Client: The target is a DUF1195 domain-containing protein from Aliiroseovarius.

Target sequence: MVQPCRNVFETDDHLSAIYSRKKEIEKRLEQLTGRKPRPGLSKEQAFNTPLPAQVHELMEEWFKVSKAHEERFAQVDRARLARFQKGAFEDAYEERCAQRWWLRRY

Starting antibody Fv, numbered sequentially along each chain: VH: QVQLRESGPGLVKPSQTLSLTCTVSGDSITSRGNDWNWIRQRPGRGLEWIGYIVYGGITGYNPSLRSRIAISLETAKNQLSLRLSSVSAADTAIYYCARATFDYRPPGGGQAFDFWGQGTLVTVSS VL: DIQMTQSPSSLSASVGDRVTITCRASHNISHNLNWYQQKPGKAPKLLIYAADDLESGVPSRFSGSGSRTDFTLTISSLQPEDFAAYYCQQGYDEYSTFGQGTRLEIK

Structure prediction before any mutation:
């Protein structure tokens, strides 16, 4: 039986953990303010007007975690590309999933 | 905007092969970042995923149907096809094609179906 | 296979009601849970992706929550156009699976 390829964001434990932390922060912001940060929100937009201290701290952490998530994704992405280009796969499952990822990205 | 449309015979006899096409407009099936799916809904039932194809020929099939499924691309016509062999009354359903935009929504919802065809009913009857 | 179980199978509600539908996954799927609305004779429409992110053009009265195995879809003030079937779907792996559906009917 062929094992299904997981969502690319779930193929790295560190990436999954960073994402979960990001969602926790969003939940707290929604509880405090009634909404969560929009995709693509910039620091300039978020801090254009003063925020309560607790909300400000959560927003700073949200940006930090979002950056860490993007950086980790890029690191994983580069490592996959390098392995794909070298053909350095541990087994047929890894190779199949890397081909699926590569064909969708590149 | 992206539109998908299913076509094929509405009636198929038992033991024959069900064959459908999905015509895509407003996007190219050779574009990166998407996979193209077949999903069906039997009368009075929920949704059942059949399989996908990615440009370049990588496919993934529902294990319960895998031995009977073939999904392919017709790039010249911007179409994808479904063949389901050895059909029975249990294969009577509305068949949908759908686009999945994996990775385009970091930090992910995984495989999510953002555009669907209107569906086409296929009845398997003698 | 990751099994998705929705509850309830059907419910009746009045315009203006707050409605909650739940979905449980057999495995930890993190936030990889999507919600769809399907009106009679129509294709499903994506409402919510990644458990709690609203698809573009979807009214703000719809919201999602949850992670890991337990998820909810909430409609804060039911409107006449919201009477439909609702499905959850896991996007955790490439073998997509759907919940069995919840039919929301007018009382």
């Amino acid at each position: 039986m062929v094992q299904p390829c997981r969502n690319v964001f779930e193929t790295d434990d560190h990436l999954s953990a960073i994402y979960s932390r990001k969602k926790e922060i969003e939940k707290r912001l929604e509880q405090l303010t009634g909404r969560k940060p929009r995709p693509g929100l910039s620091k300039e937009q978020a801090f254009n007007t003063p925020l309560p201290a607790q909300v400000h701290e959560l927003m700073e952490e949200w940006f930090k975690v979002s950056k860490a998530h993007e950086e980790r994704f890029a690191q994983v992405d580069r490592a996959r590309l390098a392995r794909f280009q070298k053909g350095a796969f541990e087994d047929a499952y890894e190779e199949r999933c890397a081909q699926r990822w590569w064909l969708r990205r590149y | 905007q992206v539109q998908l449309r299913e076509s094929g015979p509405g009636l198929v006899k038992p033991s024959q092969t069900l064959s459908l096409t999905c015509t895509v407009s407003g996007d190219s099936i050779t574009s990166r970042g998407n996979d193209w799916n077949w999903i069906r809904q039997r009368p009075g039932r929920g949704l059942e995923w059949i399989g996908y194809i990615v440009y370049g020929g990588i496919t993934g099939y529902n294990p319960s149907l895998r031995s009977r499924i073939a999904i392919s691309l017709e790039t010249a016509k911007n179409q994808l096809s479904l063949r389901l062999s050895s059909v029975s009354a249990a294969d009577t359903a509305i068949y949908y094609c759908a686009r999945a935009t994996f990775d385009y929504r970091p930090p992910g919802g995984g495989q999510a179906f953002d555009f669907w065809g209107q569906g086409t009913l296929v009845t398997v009857s003698s | 296979d990751i099994q998705m179980t929705q509850s309830p199978s059907s419910l009746s509600a009045s315009v203006g009601d707050r409605v909650t539908i739940t979905c449980r996954a057999s495995h930890n799927i993190s936030h990889n849970l999507n919600w769809y609305q399907q009106k009679p004779g129509k294709a499903p429409k994506l409402l919510i992706y990644a458990a709690d992110d609203l698809e573009s053009g979807v009214p703000s009265r719809f919201s999602g929550s949850g992670s890991r195995t337990d998820f909810t879809l909430t409609i804060s003030s039911l409107q006449p156009e919201d009477f439909a079937a609702y499905y959850c779907q896991q996007g955790y792996d490439e073998y997509s699976t759907f919940g069995q559906g919840t039919r929301l009917e007018i009382k």

Consultant: Every structure here, and every gain, loss or lack of change, is computed rather than measured.

Client: The first candidate combines VL D53V and VL E94I. VL D53 forms salt bridges with target K23 and K36. VL E94 bridges to target R96 and R100, lies against P4 and hydrogen-bonds to the C5 backbone. What happens?

Consultant: It ranks far lower than the starting design, which stays the current lead. No reliable binding arrangement emerges. Hydrophobic side chains probably leave the target's positive charges without partners, though the effects of these swaps can't be separated here.

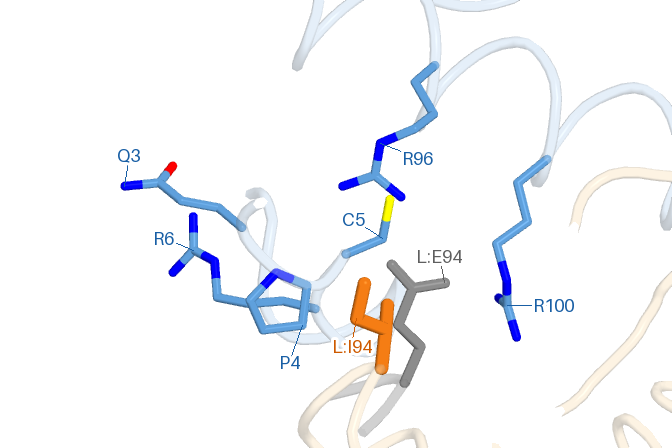
VL E94I overlaid on the earlier pose near target P4, C5, R96 and R100, with the old side chain gray, the new one orange and target residues blue. Dashes in these pictures mark polar contacts in a single prediction; a bond that most other predictions lack is treated as absent in the text.

Client: What about VH G60E with VH Q111G? VH G60 has no steady target contact, and VH Q111 only grazes target R100.

Consultant: This ranks higher and becomes the current lead. VH E60 rests against target R100 and forms a salt bridge with it, while VH D35 loses its bridge there. VH G111 makes no lasting contact. Elsewhere, VH Y52 gains a hydrogen bond to target R104, VH Y104 meets target F73, and the VL G91 backbone bonds to target N7. The new charge pair plausibly helps, but either swap could contribute.

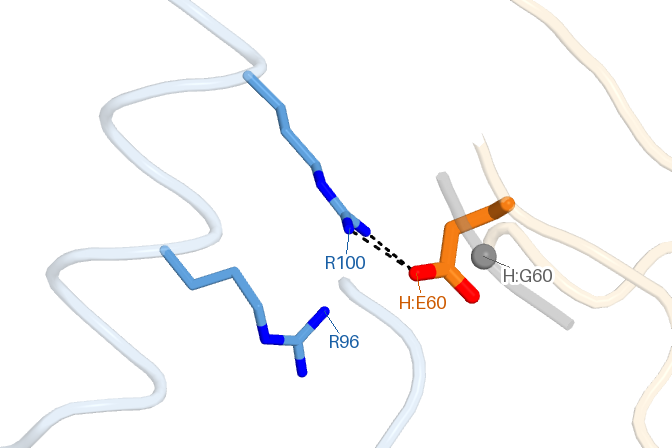
VH G60E with target R96 and R100.

Client: VH P107 and VL H31 both sit against target Y19. How do VH P107I and VL H31S fare together?

Consultant: They are predicted to weaken binding and are dropped. VH I107 reaches target L15 and S16 as well as Y19, but VL S31 hardly meets Y19, and the VL G91 bond to target N7 disappears. The isoleucine's wider reach may not compensate for losing the proline and histidine rings beside that tyrosine.

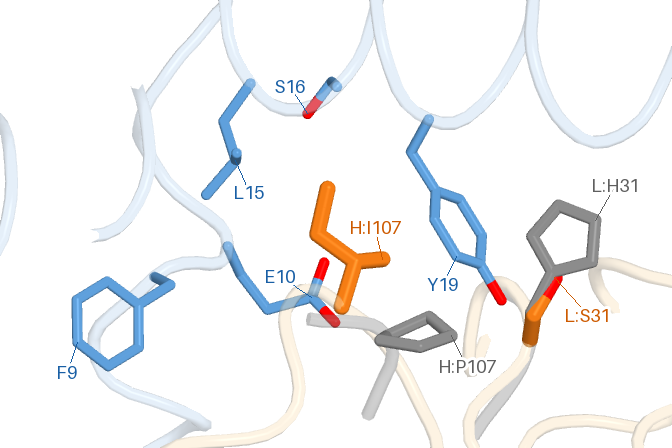
VH P107I and VL H31S near target L15, S16 and Y19, with the old binder overlaid on the new pose.

Client: And VL D52F with VL D93N? VL D52 forms salt bridges with target K23 and K36, and its backbone bonds to K36. VL D93 touches target P4.

Consultant: The pair ranks much lower, so the current lead stands. The antibody can't be placed with confidence. Phenylalanine cannot balance the lysines' charge, a likely cost, although the other swap also removes an acid.

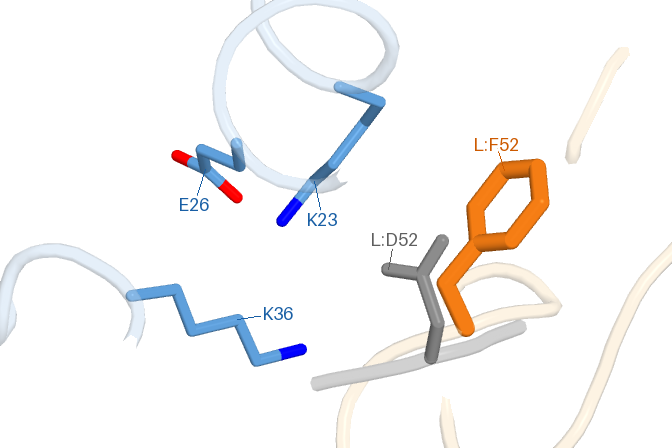
VL D52F with target K23, E26 and K36.

Client: Next come VH D35S and VL G91S. VH D35 has a salt bridge to target R104, and VL G91 has that backbone bond to target N7.

Consultant: This candidate ranks lower and isn't kept. Neither serine holds a steady target contact, though VH P106 now meets target L15 and F73. Losing the acid beside target R104 is a reasonable explanation, but the pair doesn't isolate it.

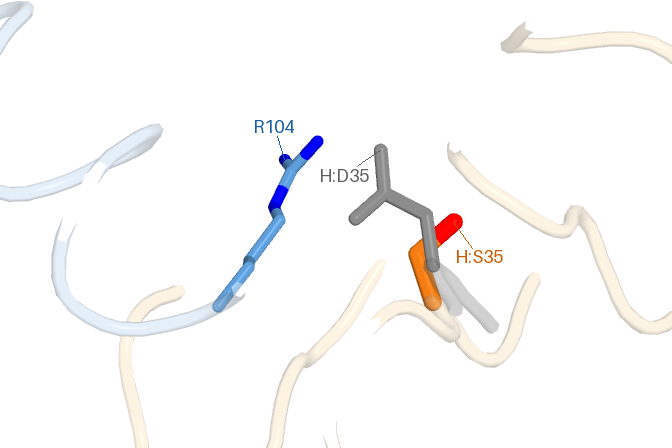
VH D35S with target R104.

Client: How about VH E60Y plus VL N32H? VH E60 pairs with target R100, and VL N32 hydrogen-bonds to target E10.

Consultant: Predicted binding weakens sharply, and the current lead is unchanged. There is no trustworthy structure to read contacts from. Tyrosine gives up the charge that suits target R100, and histidine may not reproduce the asparagine's bonding geometry. Either could matter.

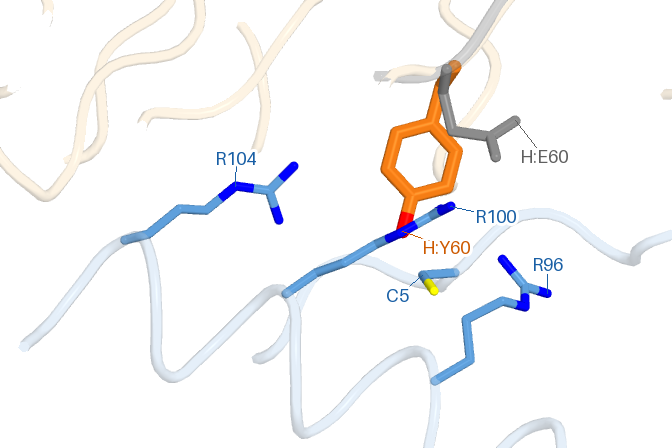
VH E60Y overlaid on the earlier pose near target R96, R100 and R104.

Client: Suppose VL N32M comes with VL D93G, changing the residues that bond to target E10 and touch target P4, respectively.

Consultant: That ranks far lower and is set aside, with its placement on the target uncertain. Methionine lacks the amide for hydrogen bonding, while glycine removes a side chain and may loosen the loop. Both VL N32 replacements fare badly, but each has a companion swap that could be responsible.

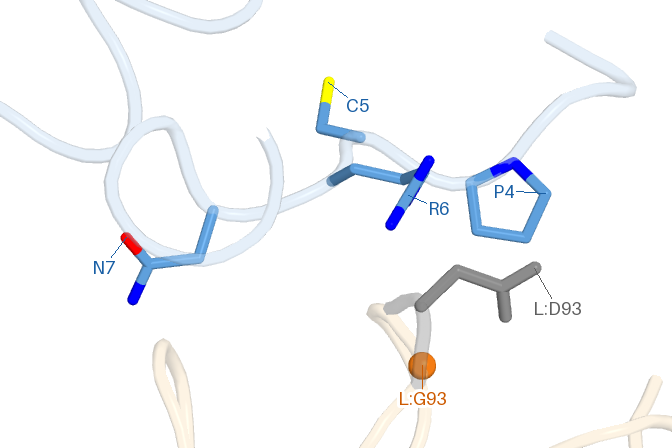
VL D93G with target P4, C5, R6 and N7.

Client: What do VH P107M and VL H31V do, at the positions that rest against target Y19?

Consultant: They are predicted to weaken binding greatly, so neither carries forward. No convincing complex forms in the prediction. Together with the earlier pair at these positions, this suggests that shape or loop rigidity counts for more here than hydrophobicity alone.

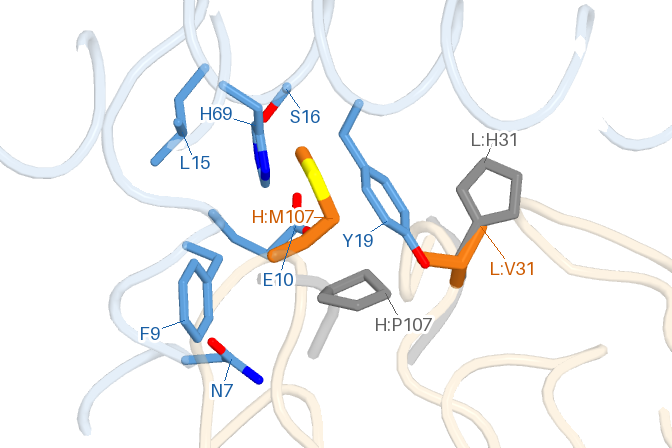
VH P107M and VL H31V overlaid on the earlier pose near target L15, S16 and Y19.

Client: Consider VH R32W with VL S30Y. VH R32 lies against target Y106, while VL S30 only brushes target E10 in the current lead.

Consultant: The candidate ranks far below the current lead and is discarded. Its binding mode is unresolved. Large aromatic rings may fit poorly where these polar residues sit, but the contacts don't reveal which swap is responsible.

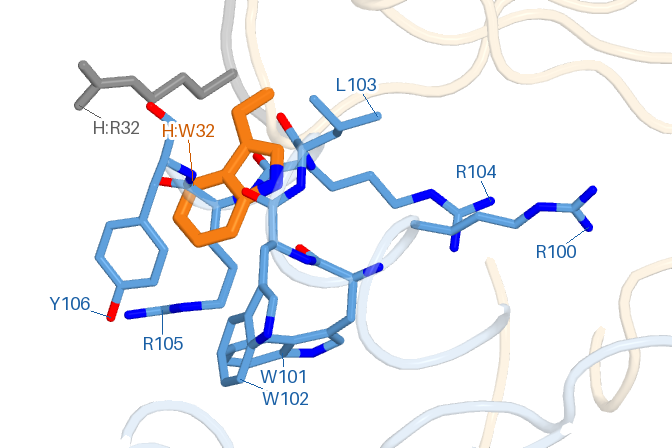
VH R32W overlaid on the earlier pose near target L103, R104, R105 and Y106.

Client: What about VL D53S alone? That aspartate bridges to target K23 and K36.

Consultant: It ranks much lower, so the aspartate stays. The prediction gives no dependable pose, but this time a single swap accounts for the drop. Serine is small and polar, whereas the earlier valine is hydrophobic. Both are neutral, which points to a need for negative charge beside these lysines.

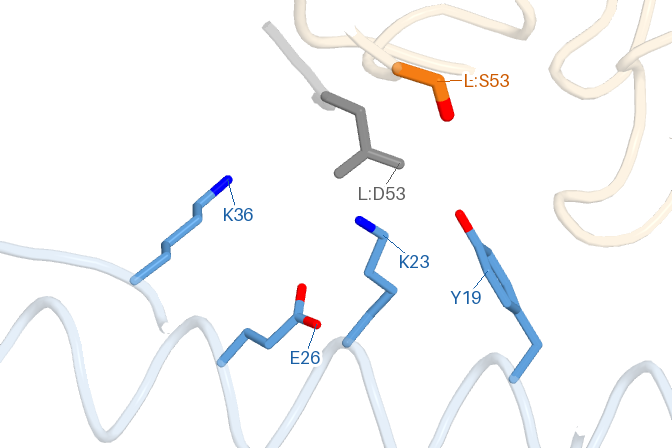
VL D53S with target Y19, K23, E26 and K36.

Client: And VH D35W, replacing the salt-bridge partner of target R104?

Consultant: A large loss of binding is predicted, and the swap is dropped. Where the antibody would sit is unclear. Like serine, tryptophan removes the charge, and its bulk may also crowd the arginine, which would fit the steeper fall.

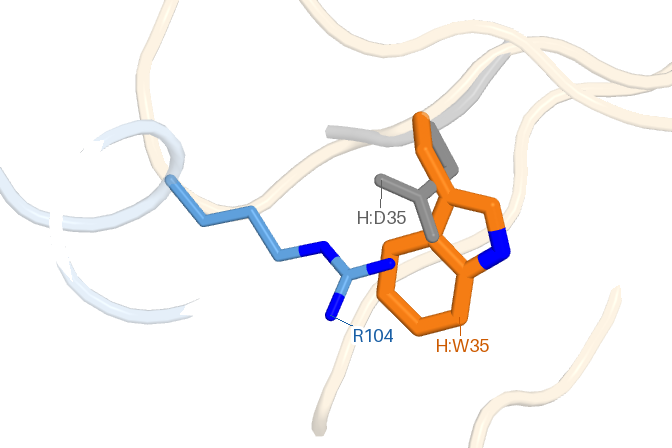
VH D35W overlaid on the earlier pose beside target R104.

Client: VH T59 makes only glancing contact with target R100. How does VH T59E do?

Consultant: It ranks higher and joins the current lead. VH E59 still only skims target R100. Elsewhere, VH Y104 gains contact with target F9, and VL E94 settles against target R100 while losing its bridge to target R96. Extra negative charge near the arginines may help at a distance, but no direct contact explains the gain.

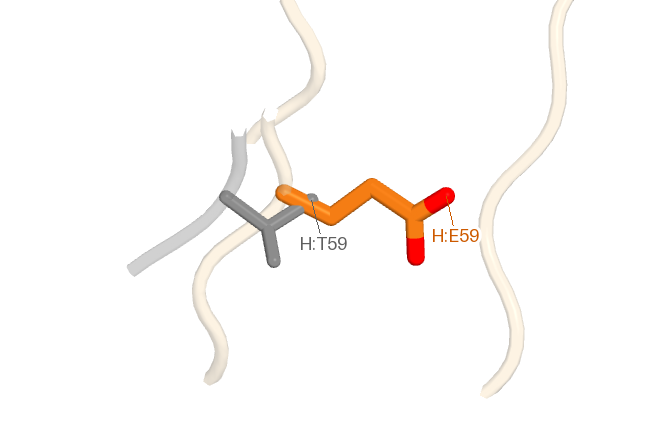
VH T59E, with no target residue close enough to be drawn.

Client: VH Y55 makes similarly faint contact with target L103. What follows from VH Y55T?

Consultant: Binding is predicted to weaken, so the tyrosine remains. VH T55 still grazes target L103, but the antibody shifts. VH I58, Y104 and R105 lose contact with target Q99, F9 and F73, respectively, while VL S30 and N32 gain hydrogen bonds to target E10. The ring may help position VH despite touching so little of the target.

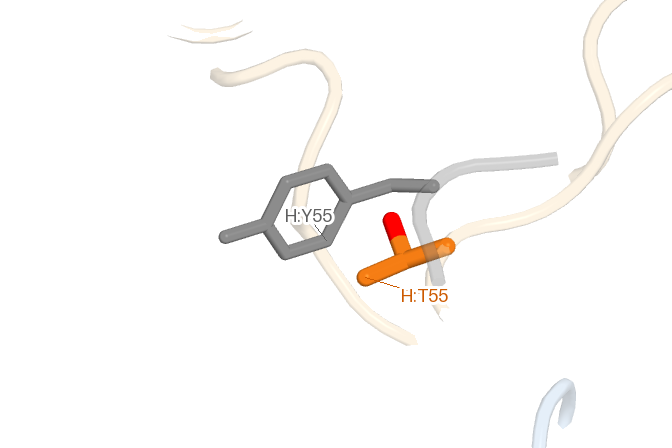
VH Y55T, with no target residue within drawing range.

Client: What about VL E55W? VL E55 just brushes target R38.

Consultant: This one ranks far lower and isn't adopted. VL W55 finds no steady target contact. The backbones of VL G91 and D93 lose their bonds to target N7, although VL S30 and N32 gain bonds to target E10. Removing an acid near target R38 may hurt, but the local contacts don't explain so large a drop.

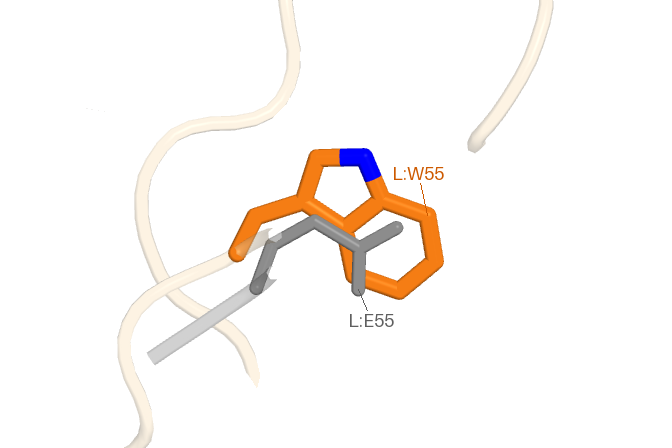
VL E55W, with no target residue near enough to show.

Client: In the current lead, VL H31 has no steady target contact. What does VL H31L do?

Consultant: It is predicted to weaken binding severely, and the histidine stays. No well-defined complex emerges, so contacts offer no explanation. Since candidates with serine or valine here also rank lower, histidine may support the loop's shape or its fit near target Y19.

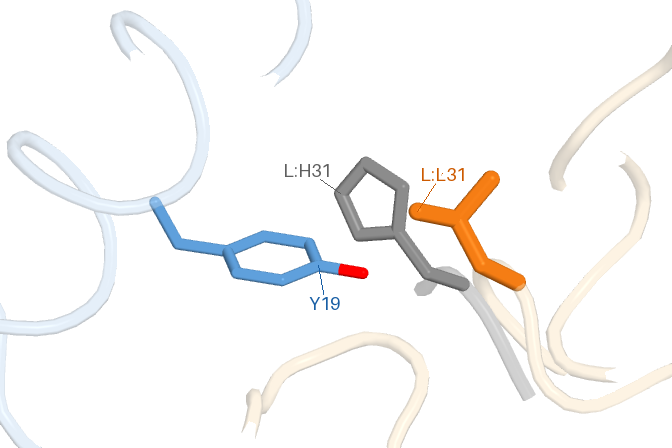
VL H31L with target Y19.

Client: How about VH D35M with VL Y92Q? VH D35 pairs with target R104. VL Y92 lies against target R6 and shares a backbone hydrogen bond with target N7.

Consultant: They rank much lower, leaving the current lead in place. The pose is too uncertain to interpret. Methionine is another neutral replacement for the acid, and glutamine could keep the backbone bond but has no aromatic face for target R6. Both losses may contribute.

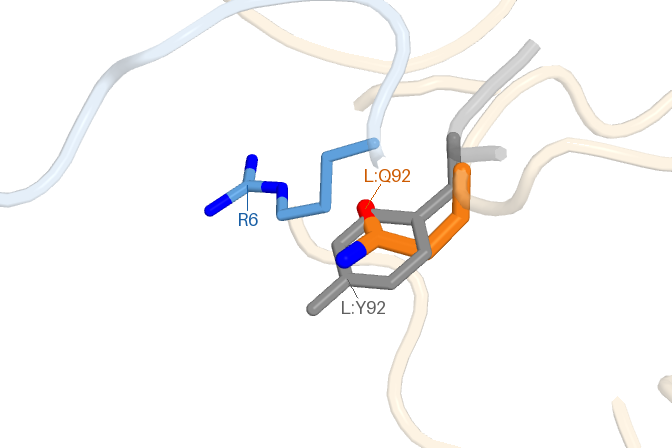
VL Y92Q overlaid on the earlier pose beside target R6.

Client: And VL L54Q with VL G91S? VL L54 scarcely reaches target R38, and the VL G91 backbone bonds to target N7.

Consultant: The pair is predicted to strengthen binding and enters the current lead. VL Q54 lies against target R38 and hydrogen-bonds to it, while VL S91 keeps the backbone bond. VH Y104 also gains contact with target W101, VL D53 with target P39, and VL Y92 with target V8. Glutamine can accept a hydrogen bond from arginine, as leucine's side chain cannot, so it is a plausible contributor. VL G91S also appears in a lower-ranking candidate, and neither swap is seen alone.

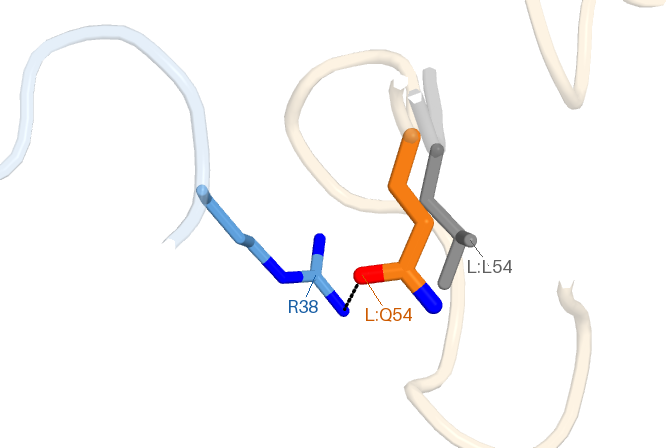
VL L54Q with target R38.

Client: Which design comes out best overall?

Consultant: That one, carrying VH T59E, G60E and Q111G with VL L54Q and G91S. It ranks far higher than the start, and its interface is predicted with confidence.

Final design: VH: QVQLRESGPGLVKPSQTLSLTCTVSGDSITSRGNDWNWIRQRPGRGLEWIGYIVYGGIEEYNPSLRSRIAISLETAKNQLSLRLSSVSAADTAIYYCARATFDYRPPGGGGAFDFWGQGTLVTVSS VL: DIQMTQSPSSLSASVGDRVTITCRASHNISHNLNWYQQKPGKAPKLLIYAADDQESGVPSRFSGSGSRTDFTLTISSLQPEDFAAYYCQQSYDEYSTFGQGTRLEIK

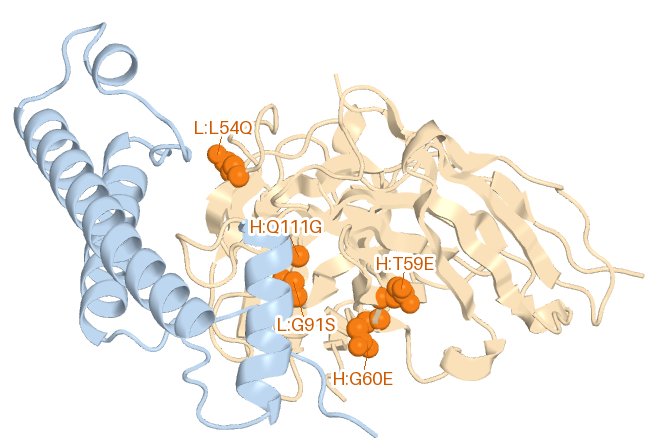
The whole final complex, with the target pale blue, the binder pale orange and side chains that differ from the start as orange spheres.

Client: So what does this target want from a binder?

Consultant: The predictions chiefly favor acids facing its basic residues: VL D52 and D53 at the patch formed by target K23 and K36, VL E94 at target R96 and R100, VH E60 at target R100, and VH D35 at target R104. Single swaps support VL D53 and VH D35 most directly, along with an extra acid at VH 59. Neutral hydrogen-bonding partners add to these, with VH Y52 at target R100 and R104, and VL Q54 at target R38.

Rings supply much of the modelled packing. VH Y104 meets target F9, F73 and W101, VH F102 meets target N7 and R104, and VL Y92 covers target R6. VH P106, VH P107 and VL H31 gather at target Y19. Backbone bonds from VL S91, Y92 and E94 hold the target's C5 to N7 stretch, so that loop's shape probably matters too.

The predictions argue against neutralizing the salt-bridging acids, putting bulky or hydrophobic residues at polar sites, and replacing the rings near target Y19. They also favor keeping VH Y55 and VL E55, where swaps rank lower even though the original residues hardly touch the target.